# Designing a nanobody against a Streptomyces DUF5133 protein

The target was a DUF5133 domain-containing protein from an unclassified Streptomyces. Its binding site was a helical surface of hydrophobic side chains bordered by charged ones.

Target sequence: MITPPPQTLRALLARYAEACVRMLEADTAARRRVVQDTAYTLCVATGTCDIKDALAEADRLLAEGRSDASVRRPGAGRDQAGQTLVA

Starting nanobody: QVQLVESGGGLVQAGDSLRLSCAASGRTLSLVAMGWFRQAPGKERERVASIFFAGGITDYADSVKGRFTISRDNAKRTLYLQMNTLKPEDTAVYYCAALTASYKPYWGQGTQVTVSS

Modelled complex:
């Protein structure tokens, strides 16, 4: 599974969100189709089987991307793990 | 099964602020979005503001941008609408709405907001 870039994932979320709001405004077959299509795309992008899991995974991936950009696992010998230095 | 109960409506003067609350109960873990809609007498119901939970994506009607703020208390499953600088044209029944992951909508019974000049 290849994780999409955060920008792409946010765009997919925004498309799904807009489709949902439009369907709340007026429930039509065309608007339901857009909700279903955008939900499917999110599922594919997140490697999940339903939209509830897709949304949870998208939120998790975006939170990790924002905070994990600088904390990707360093090499073992670079900054020592378990270094016990006082202040 | 989701139940929505609105509160916080009332009679205020132009320029005042109000905060509406919408308490969601039941199977609320399935909700993906919530929003506020309003309907004035003789007019169609219109979207005021919405929040999509993943990503915290918010949207506002042009008529309320900069004056209204939608927010959610995730711990209490409560949706809020902070309405500042109220105008007589904001007078309406305000409805809370929610949408599940299966695209099933739920609506509250509404709370009246009346803004006198």
């Amino acid at each position: 599974m290849i994780t999409p870039p955060p920008q792409t994932l946010r765009a997919l979320l925004a498309r799904y969100a807009e489709a949902c709001v439009r369907m709340l405004e007026a429930d039509t077959a065309a608007r339901r189709r857009v909700v279903q299509d955008t939900a499917y795309t999110l599922c594919v992008a997140t490697g999940t089987c339903d939209i509830k899991d897709a949304l949870a995974e998208a939120d998790r991936l975006l939170a990790e991307g924002r905070s994990d950009a600088s904390v990707r696992r360093p090499g073992a010998g670079r900054d020592q793990a378990g270094q016990t230095l006082v202040a | 099964q989701v139940q929505l109960v609105e509160s916080g409506g009332g009679l205020v003067q132009a320029g005042d602020s109000l905060r509406l609350s919408c308490a969601a109960s039941g199977r609320t873990l399935s909700l993906v979005a919530m929003g506020w809609f309003r309907q004035a007498p003789g007019k169609e119901r219109e979207r005021v503001a919405s929040i999509f939970f993943a990503g915290g994506i918010t949207d506002y009607a042009d008529s309320v941008k900069g004056r209204f703020t939608i927010s959610r208390d995730n711990a209490k499953r409560t949706l809020y609408l902070q309405m500042n600088t109220l105008k007589p044209e904001d007078t309406a029944v305000y409805y809370c709405a929610a949408l599940t992951a299966s695209y099933k909508p739920y609506w509250g019974q509404g709370t009246q907001v009346t803004v006198s000049s």

All structures and binding effects described here were predicted by computation, not measured. Residues are numbered sequentially along each chain, without an antibody numbering scheme.

Initially, the binder's CDR2 loop lay against target Leu13, Ala14, Tyr16, Ala17 and Leu55. Its CDR3 reached target residues including Cys20 and Val35, while its framework met target Leu24 and Glu25. Each candidate carried substitutions in the binder and was compared with its parent, the best design so far, called the incumbent.

## 1. Leu29Ile

Binding was evaluated for Leu29Ile, which was predicted neither to help nor to hurt. Neither side chain at this CDR1 position made steady contact with the target, although the pose shifted. The starting design stayed.

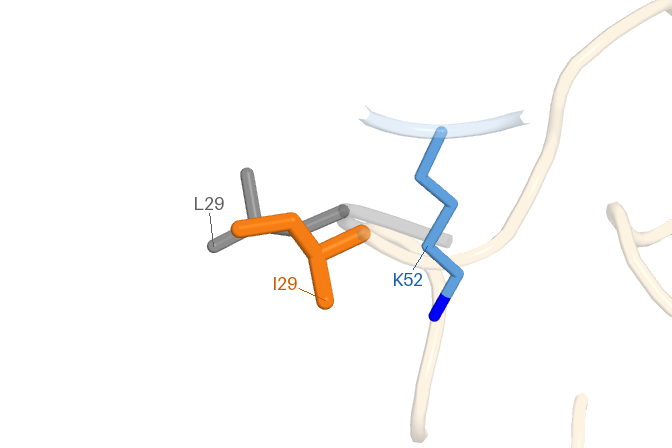
Leu29Ile near target Lys52, with the old side chain gray, the new one orange and the target blue. Only one of the repeated predictions is pictured each time, with dashes for its possible hydrogen bonds; a bond that most other predictions lack is treated as absent in the text.

## 2. Phe52Trp/Leu99Asp/Ala101Ile

Phe52Trp/Leu99Asp/Ala101Ile was predicted to bind far more loosely than the incumbent and was dropped. No reliable pose emerged. Binder Leu99 had rested on target Cys20 and Leu24, so aspartate may have buried a charge, but the three effects could not be separated.

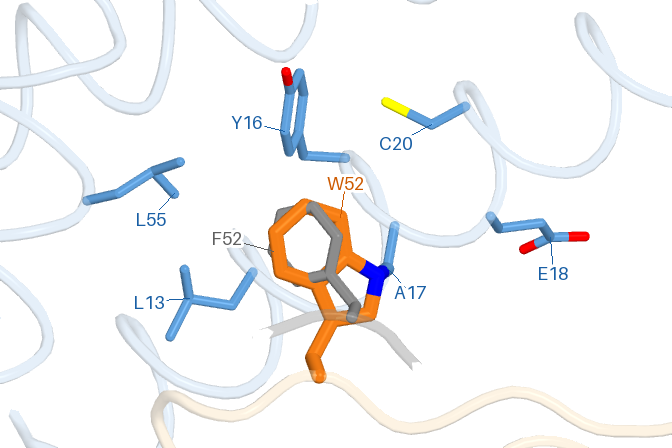
Phe52Trp among target Leu13, Tyr16, Ala17 and Leu55.

## 3. Ser50Arg

For Ser50Arg, computed binding strength fell sharply, and the incumbent stayed. The CDR2 serine had only grazed target Val21, and the variant could not be placed confidently. A long, charged side chain probably did not fit there.

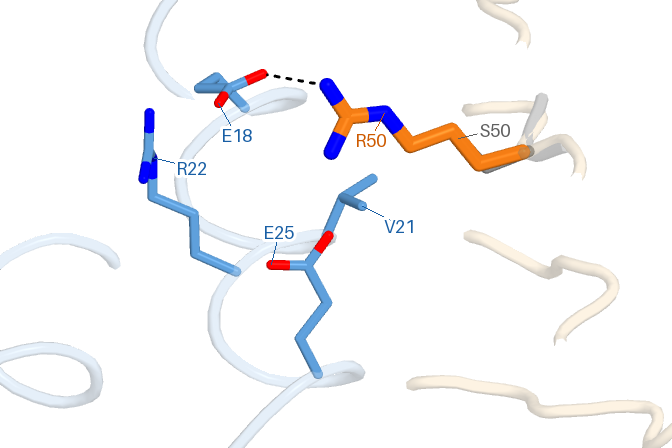
Ser50Arg near target Glu18, Val21, Arg22 and Glu25.

## 4. Phe52Met

Phe52Met showed a predicted gain in affinity and became the incumbent. In CDR2, methionine kept the ring's contacts with target Tyr16 and Ala17 but lost Leu55. Binder Leu29 gained a backbone hydrogen bond to target Lys52, and binder Tyr103 met target Arg32, while some other packing disappeared. The flexible side chain may have let the loops settle better.

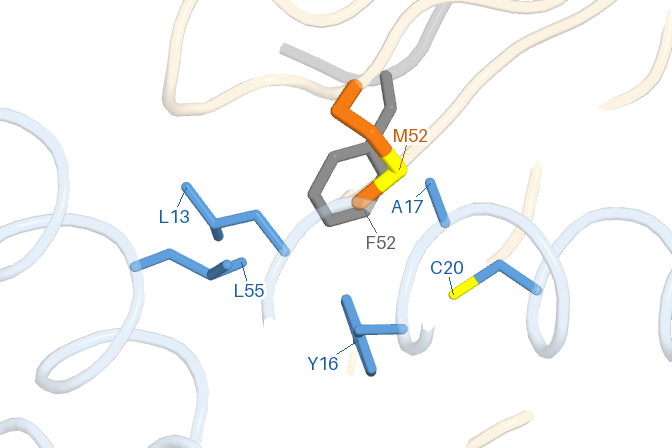
Phe52Met among target Leu13, Tyr16, Ala17 and Leu55.

## 5. Leu29Tyr

Predicted affinity went down with Leu29Tyr, which was discarded. Tyrosine merely brushed target Lys52, without leucine's backbone hydrogen bond, and binder Tyr103 lost its packing against target Arg32. The bulky ring may have displaced the CDR1 backbone.

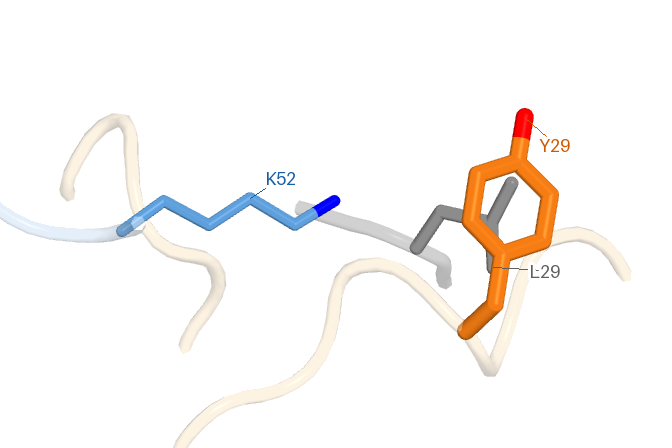
Leu29Tyr beside target Lys52.

## 6. Leu29Ile

Evaluated on the Met52 incumbent, Leu29Ile hurt predicted binding and was not kept. The same two contacts vanished as with tyrosine, although binder Met52 reached target Leu13. A previously neutral substitution had become costly, plausibly because there was now a hydrogen bond to lose.

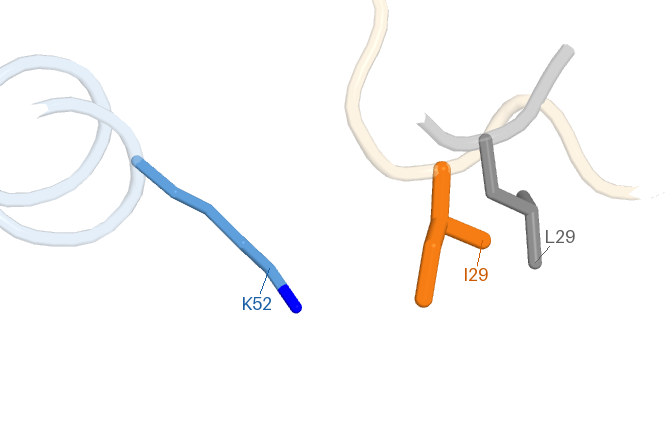
Leu29Ile beside target Lys52.

## 7. Ser30Trp/Gly55Asp/Pro105Ala

Ser30Trp/Gly55Asp/Pro105Ala was expected to make a far looser binder and was rejected. Binder Gly55 had formed a backbone hydrogen bond to target Asp59, so the new aspartate may have been repelled. With three changes and no trustworthy pose, the cause remained uncertain.

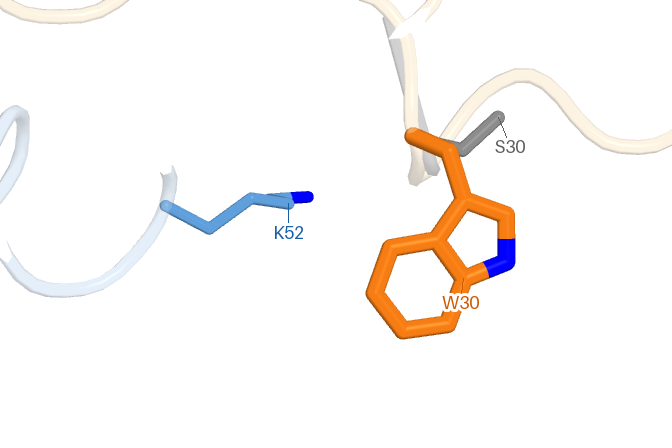
Ser30Trp near target Lys52, with the variant laid onto the earlier pose.

## 8. Ala33Phe/Gly55Val/Ile57Met

For Ala33Phe/Gly55Val/Ile57Met, modelled binding strength grew greatly, and all three substitutions were carried forward. Binder Ala33 had scarcely reached target Cys20, whereas phenylalanine covered Ala17, Cys20, Val21 and Leu24. Binder Val55 exchanged glycine's hydrogen bond for packing against target Leu13, Ala58 and Asp59, and binder Met57 retained the Leu13 contact. Fuller coverage of hydrophobic surface probably helped, though no single substitution could be credited.

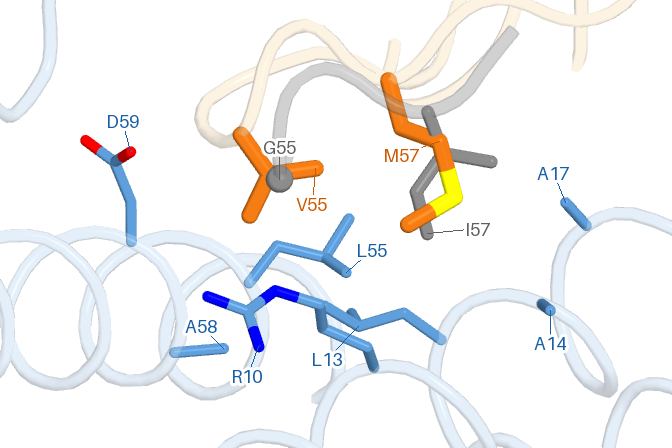
Gly55Val and Ile57Met near target Leu13, Ala14, Ala58 and Asp59.

## 9. Gly56Met/Leu99Phe/Tyr103Leu

Gly56Met/Leu99Phe/Tyr103Leu showed a large predicted loss in affinity and was dropped. Binder Met56 made no lasting contact, while Phe99 added target Met23 and Val35. Binder Leu103 kept target Val35 and Gln36 but lost Ala39 and the backbone hydrogen bond to Arg32. CDR3 may have fitted less well despite its new contacts.

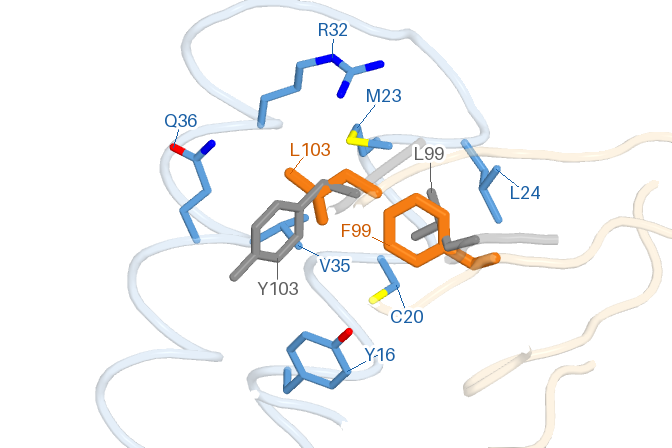
Tyr103Leu and Leu99Phe near target Cys20, Met23, Arg32 and Val35.

## 10. Ala101Leu

Computed affinity went down with Ala101Leu, so alanine stayed. Leucine pressed against target Lys52, which alanine had only skimmed, but binder Arg47 lost a backbone hydrogen bond to target Glu25. The extra bulk may have nudged the whole nanobody.

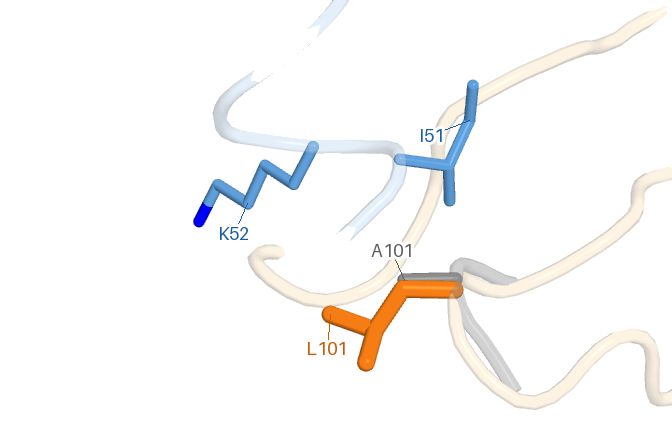
Ala101Leu beside target Ile51 and Lys52.

## 11. Leu99His/Tyr103Ile/Pro105Trp

On evaluation, Leu99His/Tyr103Ile/Pro105Trp badly hurt predicted binding and was rejected. Binder His99 still met target Cys20, and Trp105 extended beyond target Met23 to Leu24, Asp27 and Arg32. Binder Ile103, however, lost the same contacts as Leu103 had. That loss, or a polar histidine on hydrophobic surface, may have outweighed the added packing.

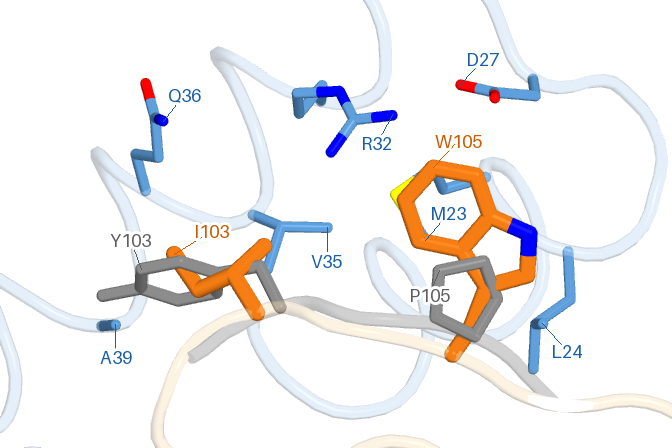
Tyr103Ile and Pro105Trp near target Met23, Asp27, Arg32 and Val35.

## 12. Gly56Asp/Ala101Thr/Tyr103Lys

Gly56Asp/Ala101Thr/Tyr103Lys was predicted to bind more loosely than the incumbent, which stayed. Binder Asp56 found no stable partner, and Thr101 settled against target Ile51 and Lys52. Binder Lys103 gave up target Ala39 and the Arg32 hydrogen bond, again suggesting, without proving, that tyrosine mattered.

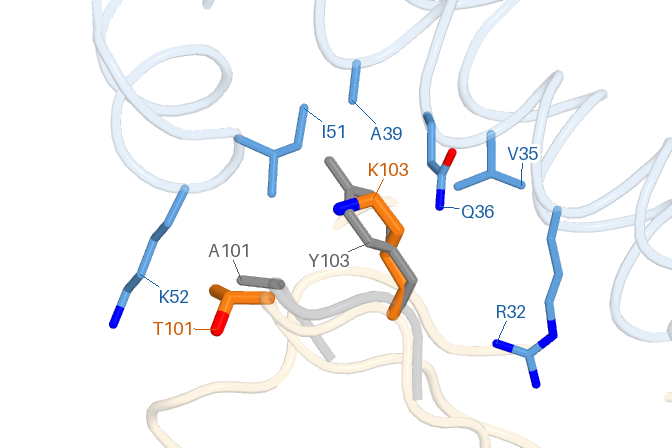
Tyr103Lys and Ala101Thr near target Arg32, Val35, Ile51 and Lys52.

## 13. Ser30Gln/Val55Lys/Ala97Leu

For Ser30Gln/Val55Lys/Ala97Leu, predicted binding strength shrank drastically, and nothing was carried forward. No dependable pose was found. Lysine may have suited target Leu13 poorly, or leucine may have crowded target Leu24, where binder Ala97 had fitted.

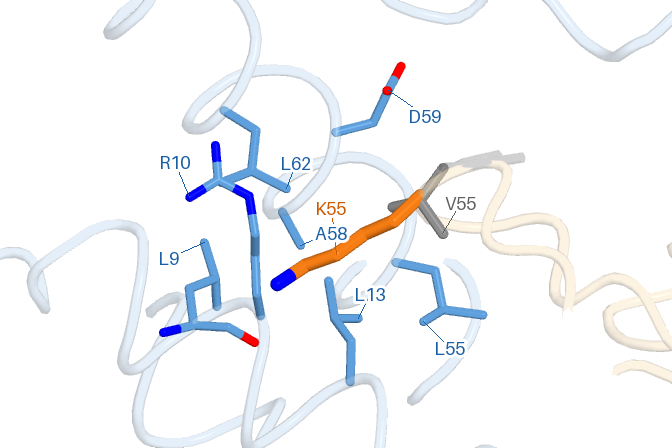
Val55Lys laid onto the earlier pose, near target Leu13, Ala58 and Asp59.

## 14. Met52Leu

Met52Leu brought a computed gain in affinity and became the incumbent. Leucine held target Leu13, Tyr16 and Leu55 while releasing Ala17, and binder Met57 gained target Ala14. A compact, branched side chain seemed to match this hydrophobic patch better than methionine or the original ring.

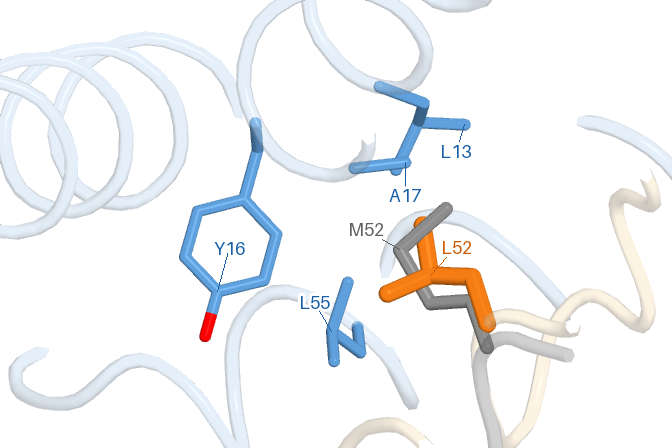
Met52Leu among target Leu13, Tyr16, Ala17 and Leu55.

## 15. Leu29Asp

Predicted affinity stayed about level with Leu29Asp, so leucine remained. Aspartate preserved the backbone hydrogen bond to target Lys52 that tyrosine and isoleucine had lost. Backbone placement therefore appeared to matter more here than hydrophobicity.

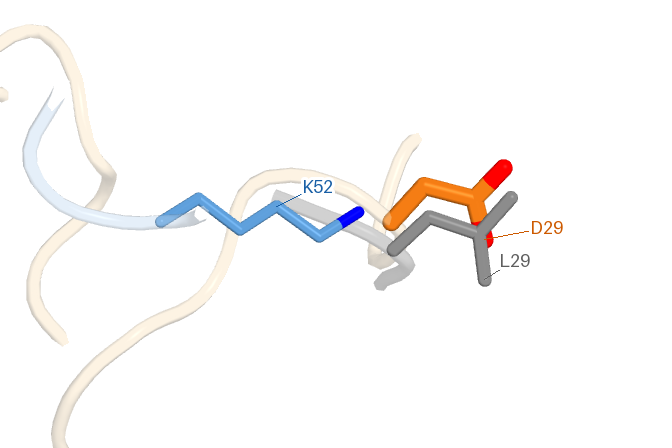
Leu29Asp beside target Lys52.

## 16. Met57Leu

Binding was evaluated for Met57Leu, which made little predicted difference and was not adopted. Leucine kept target Leu13 but lost Arg10 and Ala14, suggesting that those outer contacts contributed little.

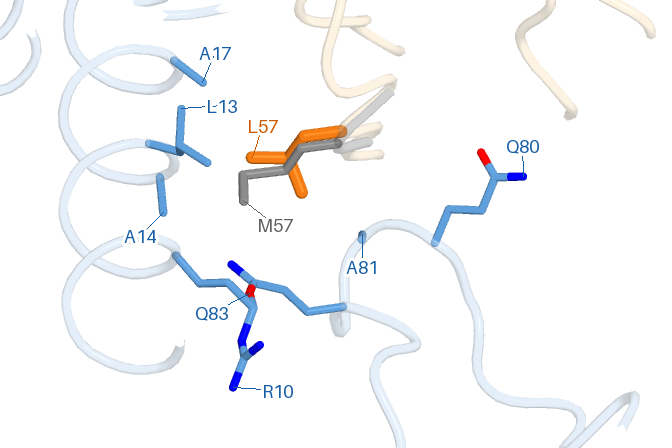
Met57Leu near target Arg10, Leu13, Ala14 and Ala17.

## 17. Val32Tyr

Val32Tyr was expected to loosen binding and was discarded. Tyrosine added target Ile51 to valine's contacts with Lys52 and Leu55, but binder Leu29 lost its hydrogen bond to target Lys52. The larger ring may have pushed CDR1 out of position.

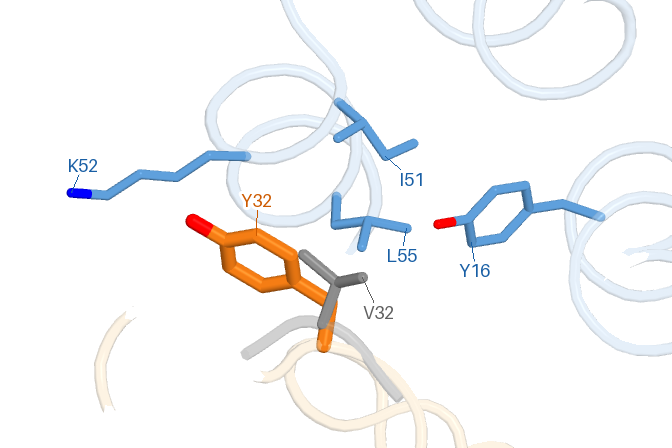
Val32Tyr among target Tyr16, Ile51, Lys52 and Leu55.

## What this target wants from a binder

The best design was candidate 14, carrying Ala33Phe/Phe52Leu/Gly55Val/Ile57Met. It was predicted to bind far better than the start, with a confidently modelled interface.

Final sequence: QVQLVESGGGLVQAGDSLRLSCAASGRTLSLVFMGWFRQAPGKERERVASILFAVGMTDYADSVKGRFTISRDNAKRTLYLQMNTLKPEDTAVYYCAALTASYKPYWGQGTQVTVSS

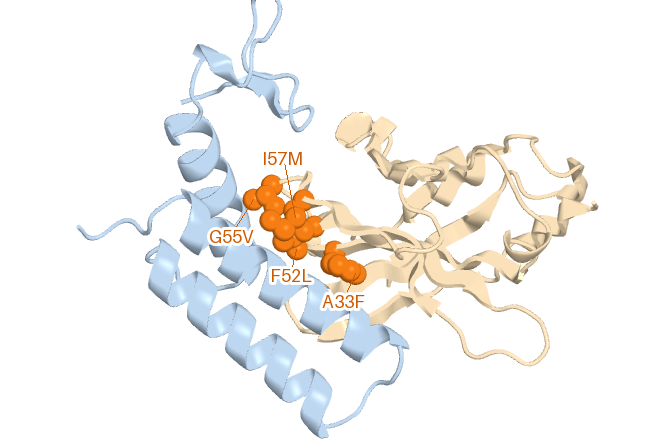
The final complex, with the target pale blue, the binder pale orange and side chains that differ from the start as orange spheres.

The predictions favored hydrophobic side chains sized to the helical surface. Binder Phe33 covered the target patch around Cys20 and Val21, while binder Leu52, Val55 and Met57 surrounded target Leu13. Leucine was the best residue tried at binder position 52, and either methionine or leucine served at 57. Binder Phe37, Ala97 and Trp107 enclosed target Leu24, and binder Arg47 formed a salt bridge with target Glu18, though none was tested alone.

They also favored keeping the backbone hydrogen bonds from binder Leu29 to target Lys52 and, less certainly, from binder Tyr103 to target Arg32. Extra bulk fared poorly at binder positions 32, 50 and 101. So did charged or polar residues at 55 and 99, although only combined substitutions tested those. Added contact was no guarantee of better predicted binding, particularly when it disturbed the rest of the interface.